# Minibinder edits at the interface with glycine cleavage system H protein

The target was the glycine cleavage system H protein of Nitratidesulfovibrio vulgaris.

Target sequence: MSIPADLLYTDTHEWVRIEGDEAVIGITQFAQEQLGDLTFVDLPAVGDTLATGQEMGSVESVKAASELYSPLAGTVSAVNDALSGAPELVNQSPYTDGWMVRVKLSATPEGLLSAADYEAVVAREAH

Starting minibinder: SREKVLFELQQVIEIIQRKMLTASPENRAKLKAVLEKGQGIYANRDKFSTAELAAKLTSVPKDLKAVMQDIRKERNAAAARNQ

The two are predicted to dock like this:
Amino acid sequence: MSIPADLLYTDTHEWVRIEGDEAVIGITQFAQEQLGDLTFVDLPAVGDTLATGQEMGSVESVKAASELYSPLAGTVSAVNDALSGAPELVNQSPYTDGWMVRVKLSATPEGLLSAADYEAVVAREAH
Amino acid sequence: SREKVLFELQQVIEIIQRKMLTASPENRAKLKAVLEKGQGIYANRDKFSTAELAAKLTSVPKDLKAVMQDIRKERNAAAARNQ
Repeated sequence: MSIPADLLYTDTHEWVRIEGDEAVIGITQFAQEQLGDLTFVDLPAVGDTLATGQEMGSVESVKAASELYSPLAGTVSAVNDALSGAPELVNQSPYTDGWMVRVKLSATPEGLLSAADYEAVVAREAH
Repeated sequence: SREKVLFELQQVIEIIQRKMLTASPENRAKLKAVLEKGQGIYANRDKFSTAELAAKLTSVPKDLKAVMQDIRKERNAAAARNQ
């Protein structure tokens, strides 16, 4: 199971890459495997304000749907527009081409899981 | 390909139908307008080239996304009031 050591995670299967005063957000390899082939990705708009834990979007597949929750607080600075025409990028490359939202941080993120702690989450849900 | 475009349109139509089941009356009306657009395109698919269908496919998911953003903003505003 791919869980990059240099990312932070949530217990709802979002990953976070901190890049200075911005962060990039997506869903994990485990999450996309549980959902199956995505058909629709609904993301926030550039300029939207997010609070930690706030519903910020959703993903749909032929078999499942799931809400996306913001792991952090800030203002959306970019979204991955490629996902409108190519949602399978999330399945194929969840940590790279499948990124979803970039946020200009308004506060230091807190309560995020290390890769090791996220491995424990995955182990509990995989059983 | 034409098969992929039509499959994606069908999936978007199914998503709209599911969202309408739980939507407020105002949002259901917005979703119904998008649904009718998508269903009309699908019903008349034999009248369109693959390029025309691909262009039309762009607009229906975009319209759905706009309504879903409105729904999410309403839900988040309600949650903030209840905290």

All structures and changes in binding described here were computed from modelled interfaces, and none was measured.

## Helices 1 and 3 along the target's strands

Q11H was expected to reduce affinity relative to the starting design. Gln11, in binder helix 1, had packed against target Thr39. With histidine there, the complex could not be modelled reliably, so the cause was unclear.

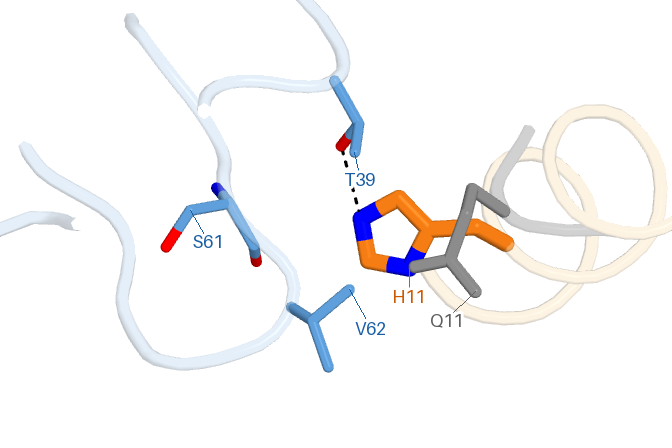
Q11H near target Thr39, Ser61 and Val62, with the old side chain in gray, the new one in orange and target residues in blue. Each close-up shows one of several predicted models, with close polar atoms joined by dashes; the description keeps to bonds found in a majority of the models.

The helix 3 pair R72H and R75K was expected to reduce affinity sharply. Binder Arg72 had formed a salt bridge with target Asp42, hydrogen-bonded to the backbone of Leu43 and Met56, and lain against Glu55 through Gly57. Binder Arg75 had paired with target Glu55. No dependable pose emerged, but histidine, being shorter and mostly neutral, probably could not replace Arg72. The edits were not tested separately.

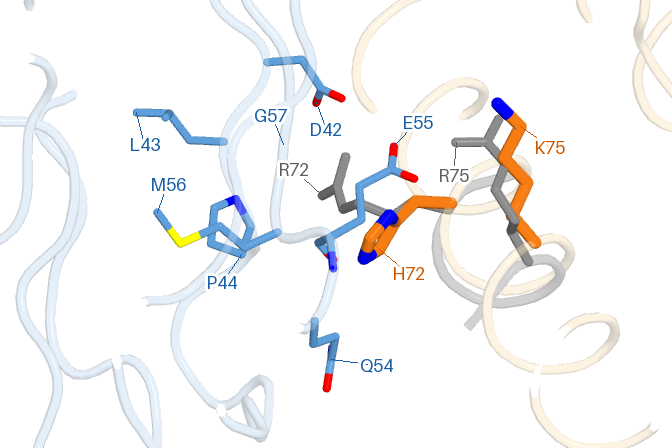
R72H and R75K laid onto the earlier design's pose, near target Asp42, Leu43, Pro44 and Gln54 through Gly57.

Lower affinity was also expected for Q11F with T50D. Phenylalanine replaced the polar side chain against target Thr39, while binder Thr50, in helix 3, had made no lasting target contact. The variant's placement was uncertain, and the starting sequence remained the working design.

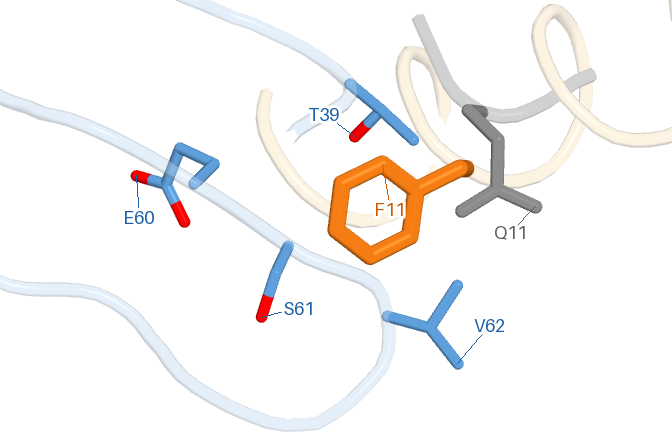
Q11F beside target Thr39, Glu60, Ser61 and Val62.

K65M was expected to enhance affinity greatly and was carried forward. Lys65, in binder helix 3, had only grazed target Phe40, Asp42, Leu43 and Ser84, whereas methionine packed against Phe40, Leu43 and Ser84. A flexible, uncharged chain probably suited this partly hydrophobic patch better than an amine that is costly to bury.

Elsewhere, binder Thr58 and Pro61 gained packing on target Gly85 and Phe40, respectively, and binder Glu8 came near the like-charged target Glu88. Target Glu55 lost its packing with binder Arg72 and its backbone hydrogen bond with binder Asn76.

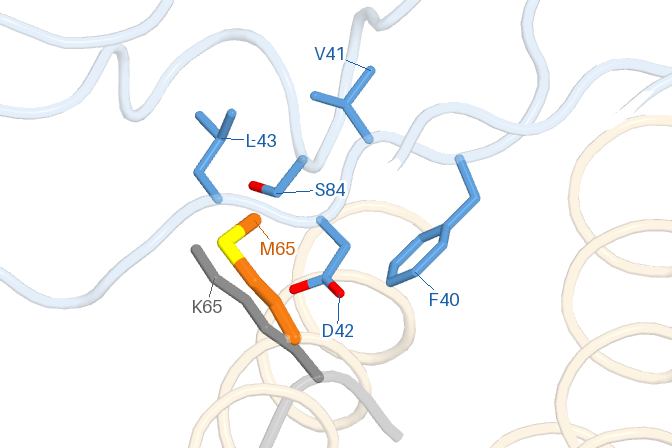
K65M among target Phe40, Val41, Asp42, Leu43 and Ser84.

## The surface around target Thr39 and Phe40

Combining Q11S with L64M was expected to reduce affinity substantially. Binder Ser11 still touched target Thr39, and Met64, in binder helix 3, still rested on target Phe40 as leucine had. The contacts therefore did not explain the loss.

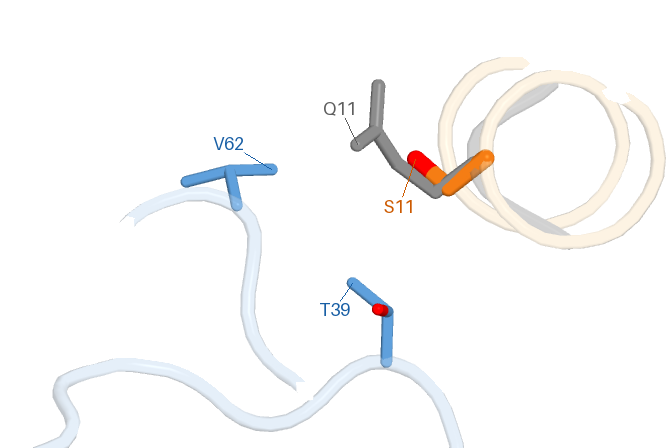
Q11S near target Thr39 and Val62.

A large reduction in affinity was likewise expected from L64V with Q69L, both in helix 3. Binder Gln69 had hydrogen-bonded to the backbone of target Leu43 and Pro44 and packed on Pro44 and Ala45. A leucine side chain cannot make such bonds, and the shorter valine at position 64 may have fitted target Phe40 poorly. Without a reliable pose, both explanations remained tentative.

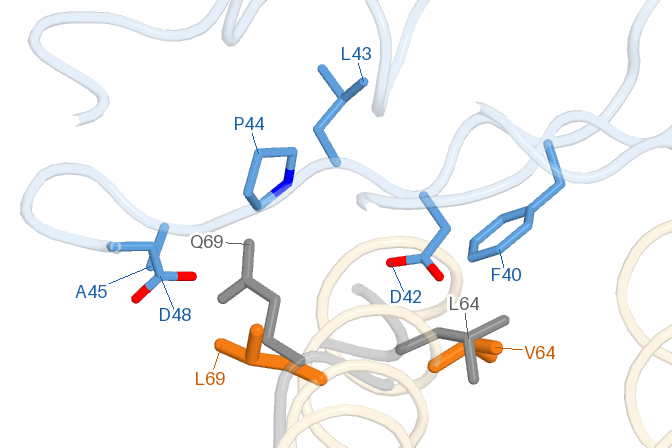
L64V and Q69L near target Phe40, Asp42 through Ala45, and Asp48.

Together, E8N and Q11H were expected to enhance affinity, and both entered the working design. In helix 1, Asn8 removed the negative charge near target Glu88 and packed on target Thr39. Binder His11 added a hydrogen bond to Thr39 and extended the old glutamine's packing to target Ser61 and Val62, although the salt bridge from binder Lys19 to target Glu60 dropped out.

Relief of repulsion and a better-seated ring were both plausible contributors. Q11H alone had fared worse in the starting design, which lacked both Asn8 and Met65, so its value may have depended on context.

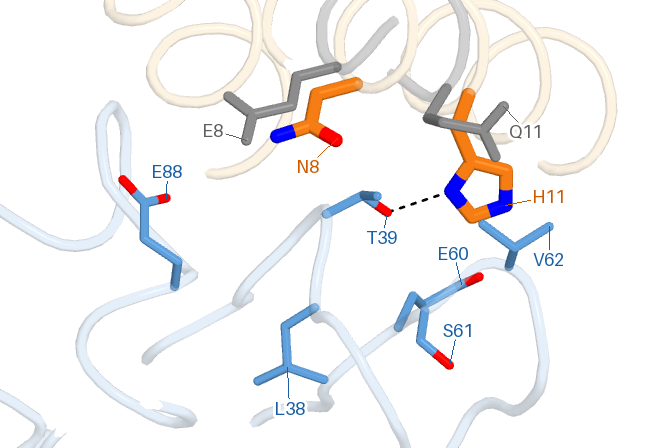
E8N and Q11H near target Leu38, Thr39, Glu60, Ser61, Val62 and Glu88.

## Helix 3 at the target's loops

N76Q with A78E was expected to enhance affinity, and the pair was retained. Binder Asn76 had only brushed target Gln54. The longer glutamine hydrogen-bonded to Gln54 and to the backbone of target Glu55, and binder Arg72 regained its packing on Glu55. Binder position 78 had no steady target contact before or after. Added reach at position 76 was thus the likelier explanation, though it was not isolated.

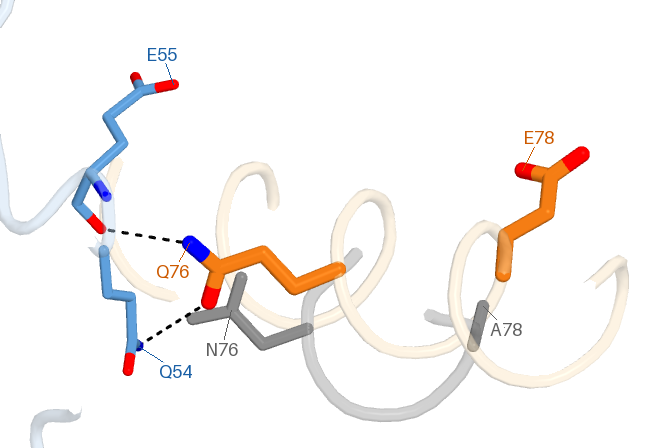
N76Q and A78E, with target Gln54 and Glu55.

On its own, P61R was expected to enhance affinity, and it joined the working design. Binder Pro61 had packed on target Phe40 and Ser84. Arginine kept that packing, reached target Pro87 and hydrogen-bonded to the backbone of Thr39 and Ser84, while binder Thr58 gained contact with Ser84. The benefit probably came from a long side chain that could donate bonds to backbone carbonyls, though removing a proline may also have eased helix 3.

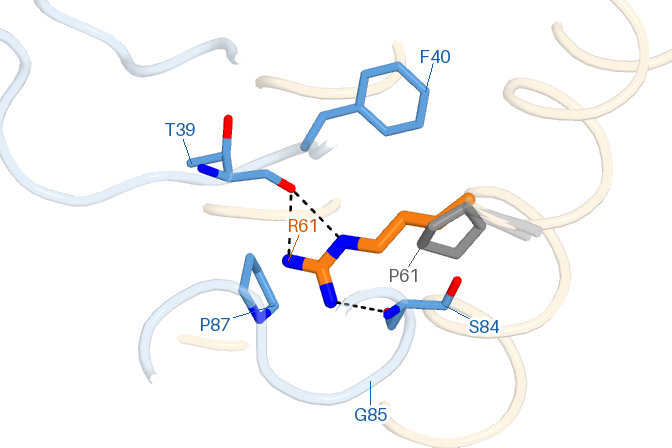
P61R among target Thr39, Phe40, Ser84, Gly85 and Pro87.

## Contacts with target Glu60 and Phe40

R18E with T58V was expected to leave affinity essentially unchanged and was not adopted. In binder helix 1, the charge reversal removed the salt bridge from Arg18 to target Glu60. In helix 3, valine kept threonine's packing on target Ser84 but lost Gly85. Unless the edits offset each other, these contacts contributed little.

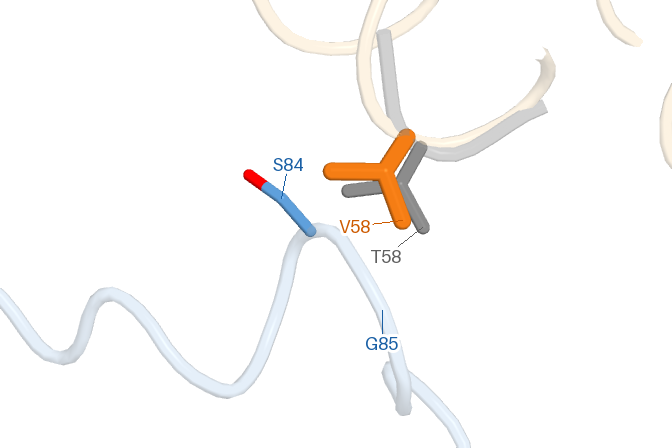
T58V beside target Ser84 and Gly85.

The single edit L64Y was expected to reduce affinity severely. Tyrosine still packed on target Phe40, but binder Arg61 and Arg72 lost their packing on target Ser84 and Glu55, respectively. The intermittent salt bridge from binder Lys19 to target Glu60 was also absent. This suggested that the larger ring disturbed a close fit made by leucine.

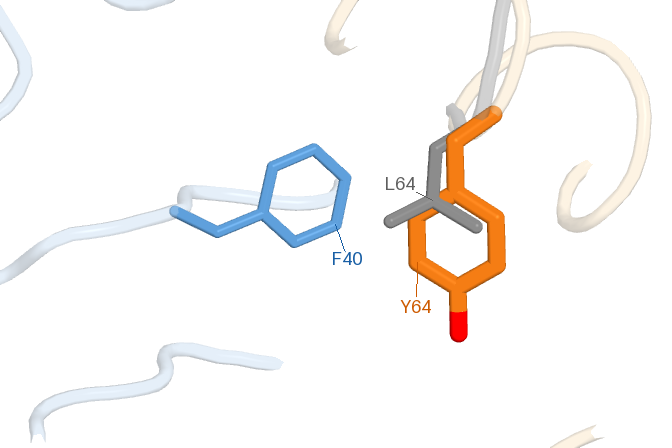
L64Y against target Phe40.

For I15L with L64R, the expectation was again a steep reduction in affinity. Ile15, in binder helix 1, had packed on target Phe40 and Glu60, and binder Leu64 had shared Phe40. The variant could not be placed with confidence. A charge at this hydrophobic contact was a plausible cause, but the altered branching at position 15 could also have mattered.

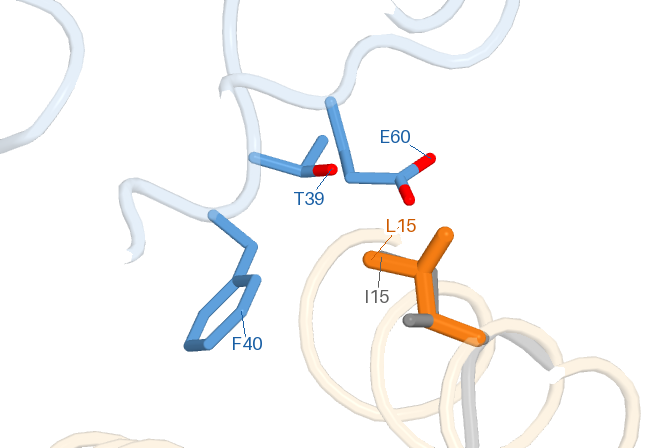
I15L laid onto the earlier design's pose, near target Thr39, Phe40 and Glu60.

## Polar contacts along helix 3

Little change in affinity was expected from K73R with Q76M, and the working design stood. Binder Arg73 preserved lysine's salt bridge with target Asp48. Binder Met76 kept the packing on target Gln54 but lost the hydrogen bonds to Gln54 and the Glu55 backbone. Length may therefore have mattered more than polarity at position 76, unless arginine compensated.

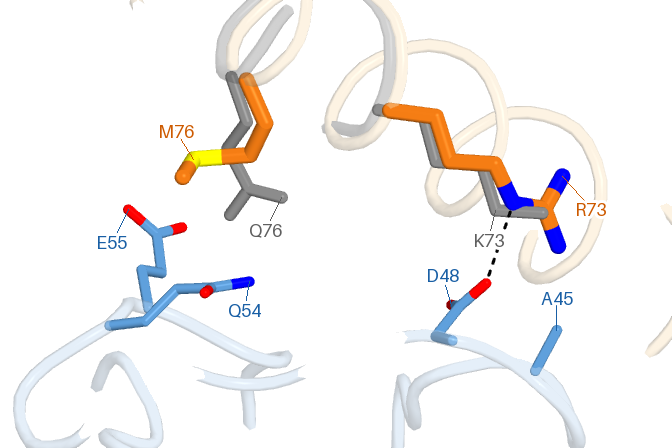
K73R and Q76M near target Ala45, Asp48, Gln54 and Glu55.

K62I was expected to have no appreciable effect on affinity and was left out. Both lysine and isoleucine at this binder position packed on target Ser84, suggesting that the contact did not need a charge.

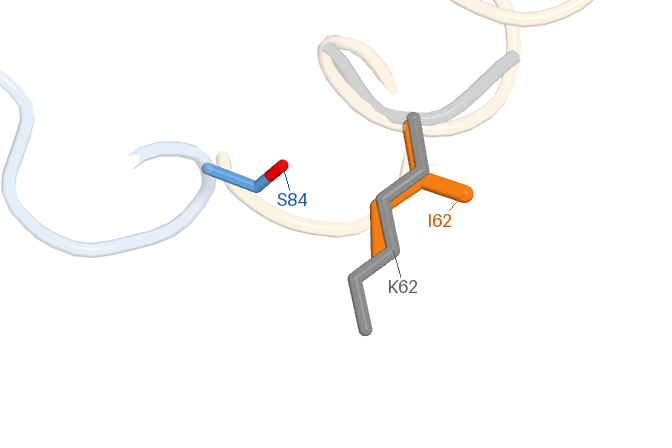
K62I next to target Ser84.

R61T with R72E was expected to reduce affinity heavily. These edits removed the binder arginines that bonded to the target backbone, at Thr39 and Ser84 for Arg61 and at Leu43 and Met56 for Arg72. No trustworthy pose was obtained. Threonine probably lacked the reach, and glutamate could have been repelled by target Asp42 and Glu55, but their shares were unknown.

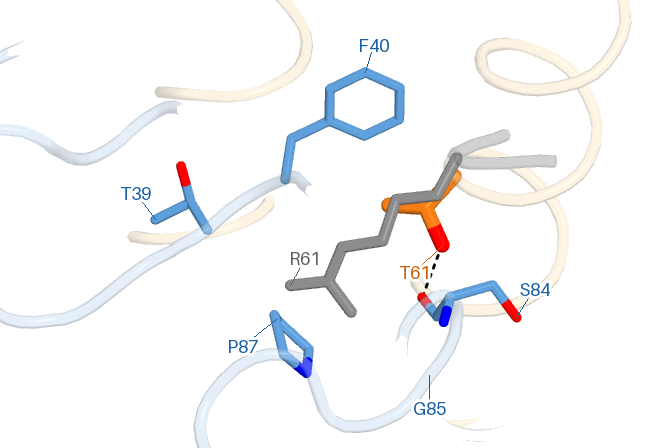
R61T near target Thr39, Phe40, Ser84, Gly85 and Pro87.

Affinity was expected to stay about level with K73I, which was not kept. Isoleucine gave up the salt bridge with target Asp48 and found no steady partner. Binder Arg72 also lost its bond to the target Met56 backbone, and binder Gln76 lost contact with target Gln54. These interactions appeared individually or even jointly dispensable.

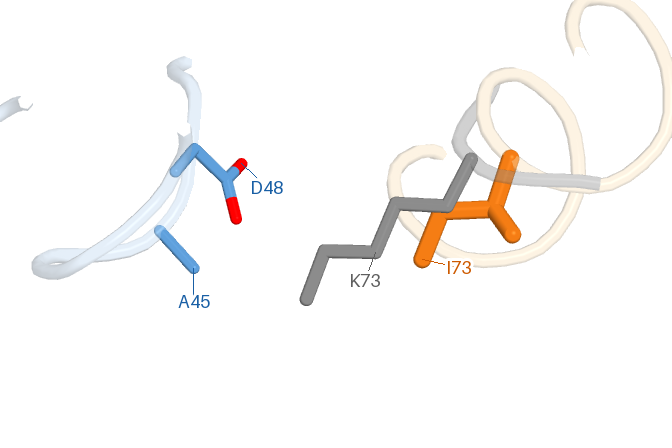
K73I near target Ala45 and Asp48.

Q69F was expected to reduce affinity and was set aside. The ring packed on target Asp48, abandoning glutamine's backbone bonds to Leu43 and Pro44 and its packing on Pro44 and Ala45. Binder Arg61 and Met65 lost packing on target Ser84 and Leu43, respectively, and binder Arg72 lost its bond to target Met56. As the variant containing Q69L had also suggested, this stretch of backbone seemed to prefer a polar partner.

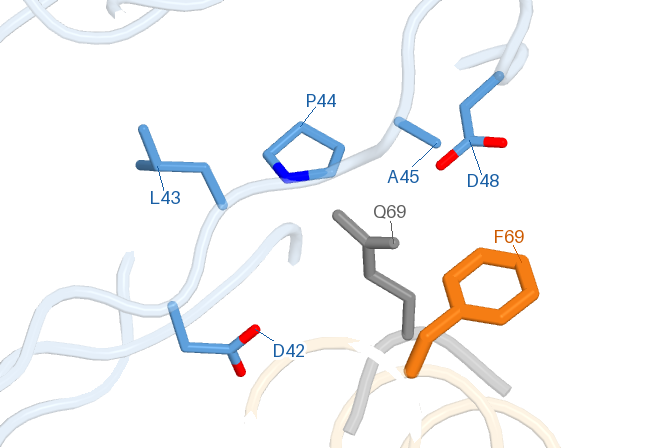
Q69F near target Asp42 through Ala45, and Asp48.

## The complete interface

The best design carried E8N, Q11H, P61R, K65M, N76Q and A78E. Its interface was modelled with confidence, and it was expected to have far higher affinity than the starting design.

Final minibinder: SREKVLFNLQHVIEIIQRKMLTASPENRAKLKAVLEKGQGIYANRDKFSTAELAAKLTSVRKDLMAVMQDIRKERQAEAARNQ

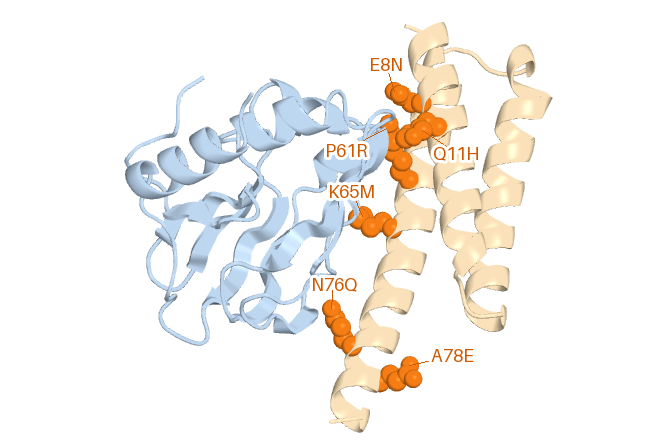
The final complex, with the target in pale blue, the binder in pale orange and side chains that differ from the start as orange spheres.

The predictions favored a close hydrophobic fit around target Phe40, supplied by binder Met65, Leu64 and Ile15. Met65 gave the largest gain traced to a single edit. Every variant that replaced Leu64 fared much worse, although only tyrosine was tested alone.

Around that core, the models favored long hydrogen-bond donors facing the target backbone: binder Arg61 toward Thr39 and Ser84, Gln69 toward Leu43 and Pro44, and Arg72 toward Leu43 and Met56, with its charge paired to Asp42. Binder His11 was favored at target Thr39 in the company of Asn8 and Met65. Position 76 accepted a long side chain, polar or not, while positions 18, 58, 62 and 73 appeared tolerant.

The changes to avoid, on these predictions, were added bulk or charge at binder position 64, hydrophobic replacements for Gln69, loss of Arg72 and, more tentatively, an acidic side chain near target Glu88.